The PH domain of human MRCK beta, a serine/threonine-protein kinase, poses a problem of mixed chemistry. Its strands and loops present aromatic and aliphatic side chains beside charged residues and exposed backbone, so a partner must cover nonpolar surface while compensating any polar group it takes away from water.

The target sequence is: GTAYKGHVKVPKPTGVKKGWQRAYAVVCDCKLFLYDLPEGKSTQPGVIASQVLDLRDDEFSVSSVLASDVIHATRRDIPCIFRVTASLLGAPSKTSSLLILTENENEKRKWVGILEGLQS

The starting design, a 91-residue minibinder, is: SEAERIRREVMRLVNRAIGLFYRLINAVNRGDRREIRRIIREIRRLVRELNRYPGVEAKMFLDEDGGFVTVLINIGGRSRAFALLAFLKPQ

A model of the two together, with the target as the first chain:
């Protein structure tokens, strides 16, 4: 079943103004699925995942970040950010590094705990 | 080619599943529980049909909060993945 899921924030795409955008993340079947959310107050994600990371990938890693790693982030946000590195599903030569901002440190600990459990 | 024909057939089923997910969201927003159950049954049938194709792995995960379908396609040395999501609670 689903190991963990919830609303998060991720960086806006390159070439767009800096900042964070709303997303919905699902960890399931050793994969991380990311869904875009429409602008505004909607909590309903799009039907189709915008990214799928393969957590069985040999390069899979999860880590906290330092302020120097995320110069766009506010100081208050830094403790609530983690990084996931893994290959895109179906494209093992394409490694992606994804920053995820959680609502608070408790949520970050839950996400990181689940993801670290998949590494073992 | 045979692989291309099979990929087209598989994609037809994936596109049908996507359509069913949009219908599911609409049914949830209307509170139409009979339609919700009917759509879920159709999705389960599509997942079973997809799994008949060699190189296709389709799974359905359903809980009180949402429905989630993954389809991994590896046919003729090419890979694709789809993950479909619909919340089952109205806003």
């Amino acid at each position: 079943g689903t190991a963990y899921k919830g609303h998060v924030k991720v960086p806006k795409p390159t070439g767009v103004k800096k900042g964070w955008q709303r997303a919905y993340a699902v960890v399931c079947d050793c994969k991380l699925f990311l869904y875009d959310l429409p602008e505004g107050k909607s909590t309903q994600p799009g039907v189709i995942a915008s990214q799928v990371l393969d957590l069985r990938d040999d390069e899979f890693s999860v880590s906290s970040v330092l302020a120097s790693d995320v110069i766009h982030a506010t100081r208050r946000d830094i403790p609530c950010i983690f990084r996931v590195t893994a290959s895109l599903l179906g494209a093992p030569s394409k490694t992606s590094s994804l920053l995820i901002l959680t609502e608070n440190e408790n949520e970050k600990r839950k996400w990181v705990g689940i993801l670290e459990g998949l590494q073992s | 080619s045979e692989a291309e024909r099979i990929r087209r057939e598989v994609m037809r089923l994936v596109n049908r599943a996507i359509g069913l997910f949009y219908r599911l969201i609409n049914a949830v927003n209307r509170g139409d529980r009979r339609e919700i159950r009917r759509i879920i049954r159709e999705i389960r049938r599509l997942v079973r049909e997809l799994n008949r194709y060699p190189g296709v792995e389709a799974k359905m995960f359903l809980d009180e909060d949402g429905g989630f379908v993954t389809v991994l396609i590896n046919i003729g040395g090419r890979s694709r993945a789809f993950a479909l999501l619909a919340f089952l609670k109205p806003q």

All structures and binding changes here are computed by a model, not measured. Each trial mutates the parent, the best binder so far.

Trial 1 changes Y to R at position 22 and F to M at position 87. The mutations are predicted to spare affinity for the target. On the binder's first helix, R22 only grazes target V47, against which the tyrosine rested. On its third strand, M87 keeps target Y24, Q44 and P45 but loses H7. Neither ring seems essential, and the parent stays.

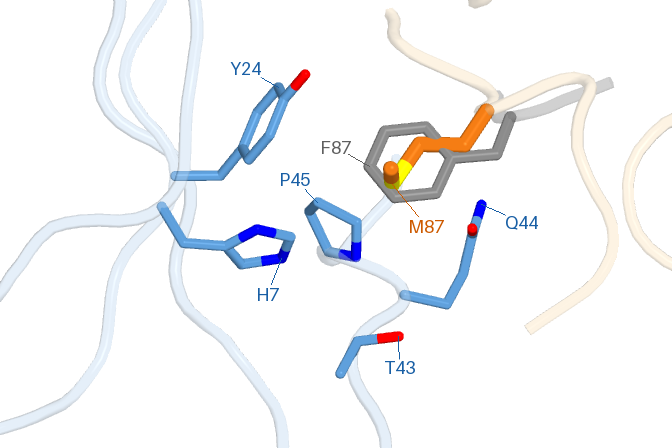
F to M at position 87 near target H7, Y24, Q44 and P45, with the old side chain gray, the new one orange and target residues blue. The close-ups each come from a single predicted structure, whose polar contacts are dashed; the text counts only contacts that most of the models share.

Trial 2 changes D to Y at position 65. The short version: binding is expected to be worse. This loop aspartate only brushes target K5, whereas tyrosine lies against it. Added contact may be poor compensation for removing a negative charge near lysine.

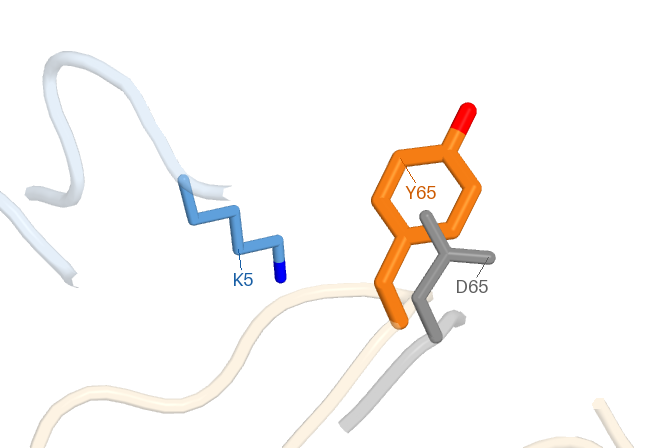
D to Y at position 65, beside target K5.

Trial 3 combines G to D at position 67, F to N at position 68 and N to F at position 74. The predicted outcome is a loss of binding. Binder D67 gains a salt bridge to target K5, and F74 meets target K31 and L89. However, N68 on the second strand gives up the phenylalanine's hold on target V26, C28, F33 and Y35. Uncovering that nonpolar patch is a plausible cause, though no mutation is isolated.

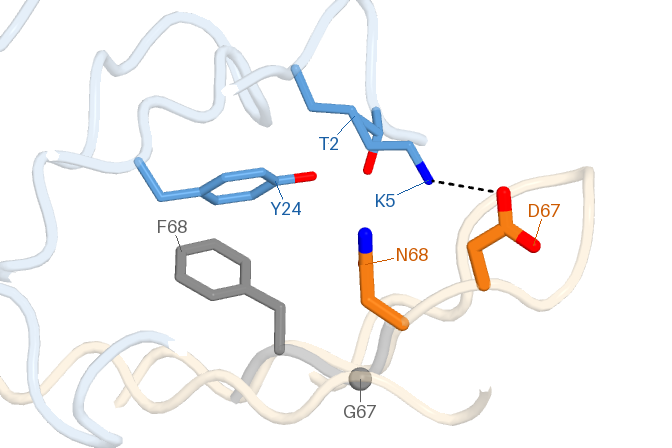
F to N at position 68 and G to D at position 67 near target T2, K5 and Y24, with the old binder laid onto the new pose.

In trial 4, D to R at position 65 and L to K at position 85 leave a far weaker predicted binder. R65 has no stable target contact. On the third strand, K85 keeps the leucine's backbone hydrogen bond to target V47 but sits among target Y24, V26, Y35 and P45. Burying a charge there is probably costly, and the charge reversal near target K5 may add to the penalty.

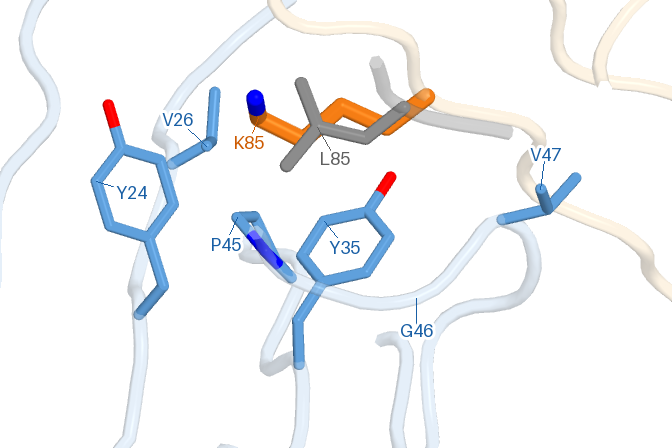
L to K at position 85, among target Y24, V26, Y35, P45 and V47.

Trial 5 changes T to L at position 70 and A to V at position 81. The mutations boost predicted affinity. Threonine touched target F33, while leucine also reaches K31 and L89. On the binder's next strand, V81 adds target V52 to the alanine's contact with L89. Larger nonpolar side chains appear to fill this region better, and the two are carried forward together as the new parent.

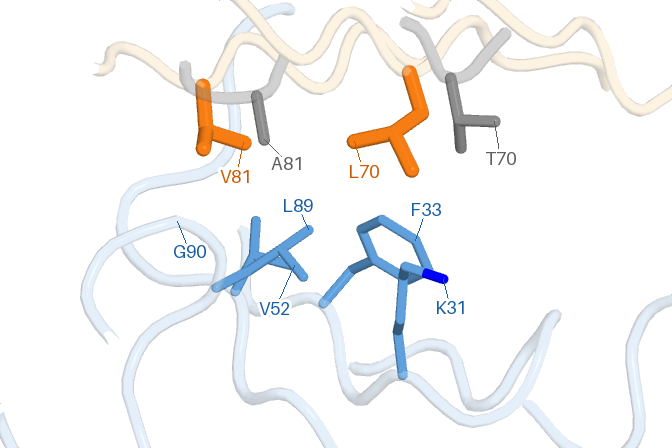
T to L at position 70 and A to V at position 81, with target K31, F33, V52 and L89.

Trial 6 changes L to F at position 85. In short, no change in binding is expected. Like leucine, the ring contacts target Y24, Y35 and P45, and the backbone bond to V47 persists. The site apparently accepts extra nonpolar bulk without rewarding it.

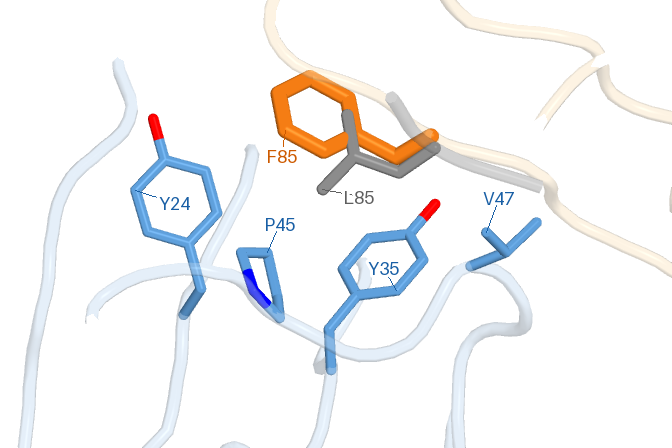
L to F at position 85, with target Y24, Y35, P45 and V47.

Trial 7 pairs L to F at position 85 with F to M at position 87. The computed outcome is no real change in binding. Both residues keep their partners, with M87 still spanning target Y24, Q44 and P45. Methionine seems long and nonpolar enough to stand in for the ring.

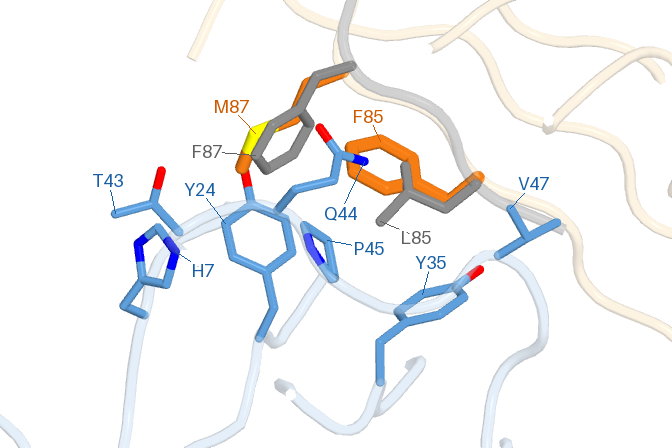
L to F at position 85 and F to M at position 87, near target Y24, Y35, Q44 and P45.

In trial 8, F to V at position 87 leaves a weaker binder in the model. Valine retains target Y24 and P45 but falls short of Q44. Since methionine is tolerated, reach probably matters more than aromaticity.

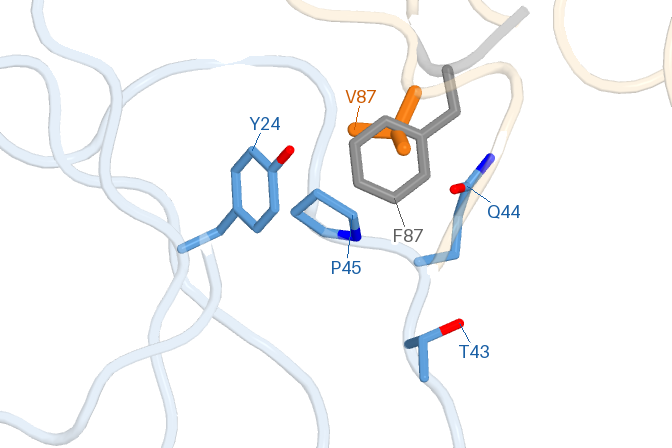
F to V at position 87, with target Y24, Q44 and P45.

Trial 9 changes F to K at position 61. The mutation severely compromises predicted affinity. This first-strand phenylalanine covers target C28 and D29. Lysine forms a salt bridge with D29 but loses C28 and approaches the like charge of target R56. The binder shifts, and its K59 loses its own bridge to D29, so nonpolar contact seems to be sacrificed merely to exchange one ion pair for another.

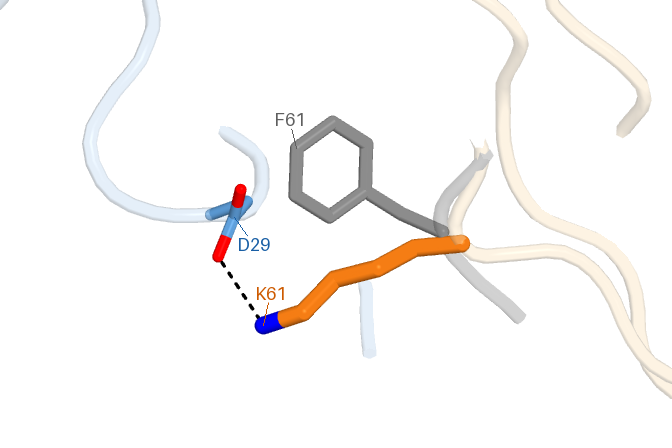
F to K at position 61 beside target D29, with the old binder laid onto the new pose.

Trial 10 combines D to Y at position 65 with F to H at position 87. In brief, the prediction is worse binding. In this parent D65 forms a salt bridge with target K5, which tyrosine replaces with a backbone hydrogen bond. Binder H87, like valine, misses target Q44. Both changes echo earlier losses, and either could contribute.

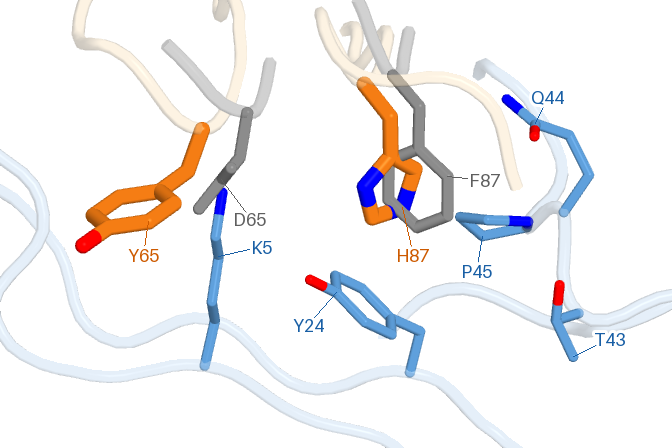
F to H at position 87 and D to Y at position 65, with target K5, Y24, Q44 and P45.

Trial 11 changes F to H at position 21, M to I at position 60 and K to R at position 89. The outcome is a predicted gain in binding. On the helix, H21 rests against target V47 as phenylalanine did, and the other two positions make no lasting target contact before or after. The contacts do not explain the gain. All three mutations pass into the parent.

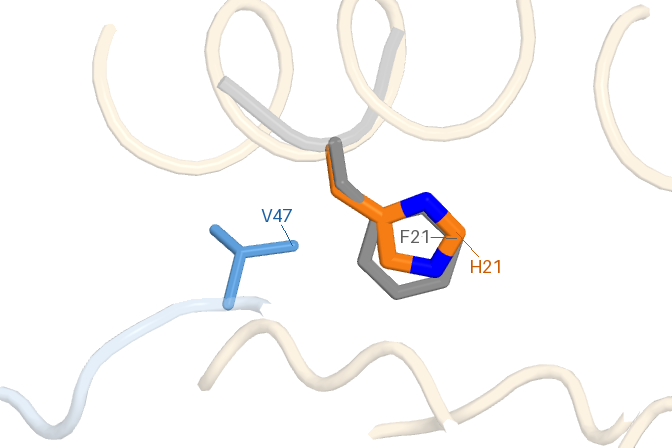
F to H at position 21, beside target V47.

In trial 12, D to E at position 65 and L to F at position 85 leave an equally good binder by prediction. Glutamate preserves the salt bridge to target K5, and F85 keeps the leucine's neighbors. Conserved charge and nonpolar character presumably account for the tie.

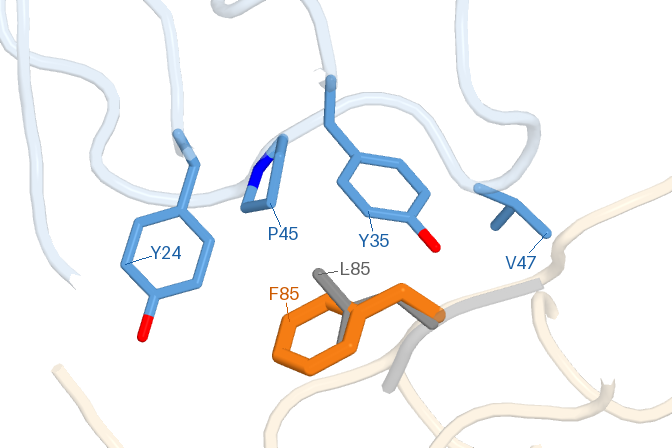
L to F at position 85, among target Y24, Y35, P45 and V47.

Trial 13 changes F to M at position 61 and S to N at position 79. The mutations spare modelled affinity. M61 loses target D29 but holds C28, and N79 repeats the serine's hydrogen bond to the backbone of target G90. Set beside the lysine result, this suggests that position 61 mainly supplies nonpolar cover for C28.

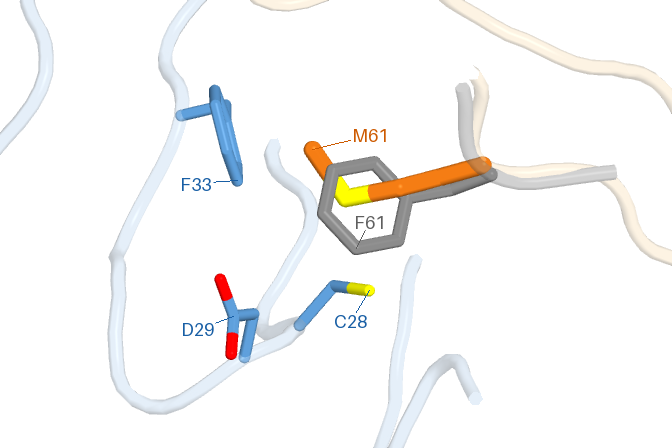
F to M at position 61, with target C28, D29 and F33.

Trial 14 combines F to L at position 68, A to M at position 83 and L to F at position 85. The short version: weaker binding is predicted. L68 keeps target C28 and F33 but loses V26. M83 gains packing with target A49 and V52 but loses the alanine's backbone hydrogen bond to target Y35. Because F85 is neutral elsewhere, suspicion falls on a smaller residue at 68, crowding at 83, or both.

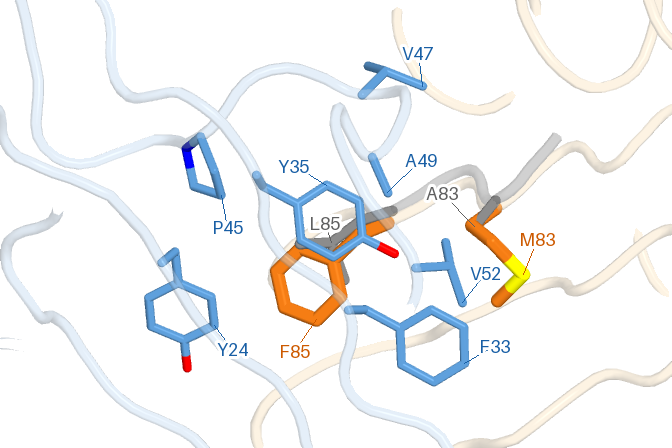
L to F at position 85 and A to M at position 83, near target Y24, F33, Y35, A49 and V52.

Trial 15 changes N to I at position 74. The computed outcome is a slight gain in binding. The second-strand asparagine has no regular target partner, while isoleucine just reaches target L89. A nonpolar group may suit that neighbor, but binder F68 also moves from target C28 and F33 to A3 and K5, so the cause is uncertain. This variant becomes the parent.

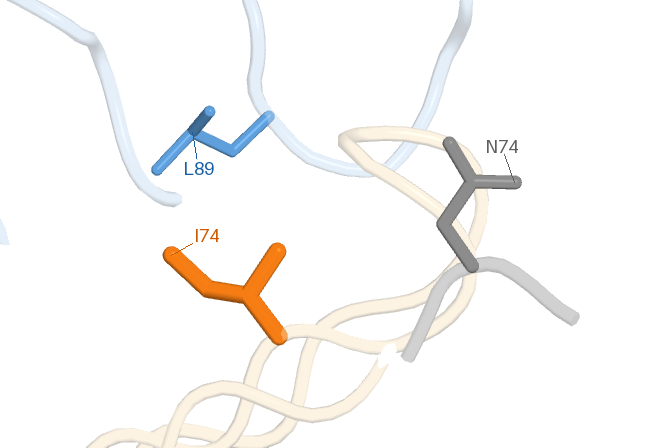
N to I at position 74 near target L89, with the old binder laid onto the new pose.

In trial 16, H to F at position 21 leaves a binder predicted to be equally good. Either ring lies against target V47, and the parent keeps histidine. The tie hints that histidine alone does not account for the gain in trial 11.

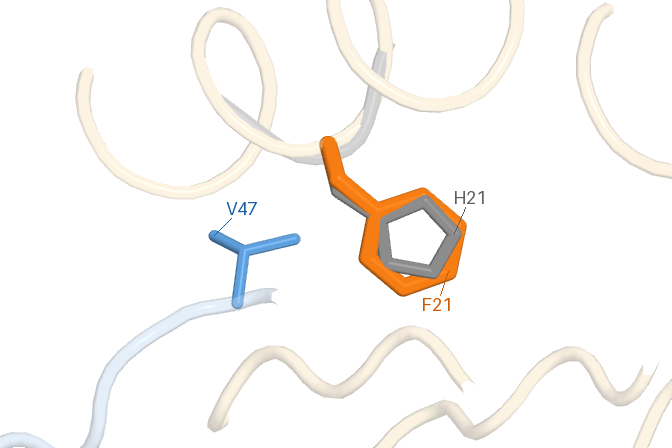
H to F at position 21, beside target V47.

Trial 17 changes E to Q at position 64 and Q to Y at position 91. The mutations are expected to spare affinity. Q64 keeps a hydrogen bond to target T2 and adds another to its backbone. Y91 engages target H7 as well as the glutamine's partner, T43. These loop contacts may only repay the cost of displacing water and restricting motion, and neither mutation is kept.

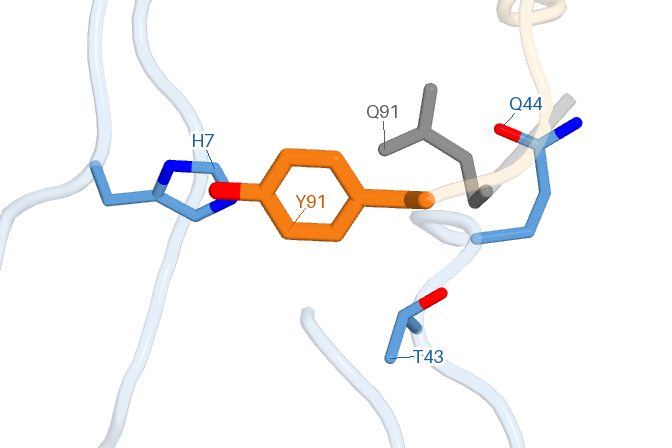
Q to Y at position 91, with target H7, T43 and Q44.

The best design overall comes from trial 15. It carries H21, I60, L70, I74, V81 and R89, and is predicted to bind far better than the start.

Its sequence is: SEAERIRREVMRLVNRAIGLHYRLINAVNRGDRREIRRIIREIRRLVRELNRYPGVEAKIFLDEDGGFVLVLIIIGGRSRVFALLAFLRPQ

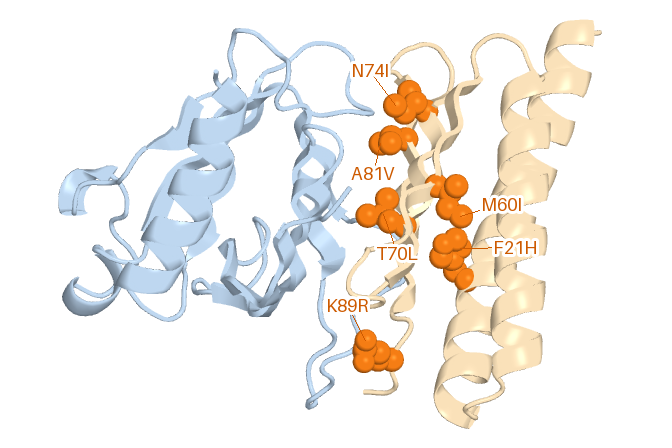
The final complex, with the target pale blue, the binder pale orange and side chains that differ from the start as orange spheres.

The predictions favor a nonpolar sheet face whose third strand pairs, through binder positions 83 and 85, with the backbone of target A49 and V47. On the binder, they favor leucine at 70 together with valine at 81 near target F33 and L89 and, slightly, isoleucine at 74. Positions 61 and 87 take phenylalanine or methionine, and 85 takes leucine or phenylalanine. An acid at 65 suits target K5. Phenylalanine at 68 and alanine at 83 appear worth keeping, though that evidence comes from combined mutations. The predictions argue against lysine at 61 or, probably, 85, a short side chain at 87, and loss of the negative charge at 65.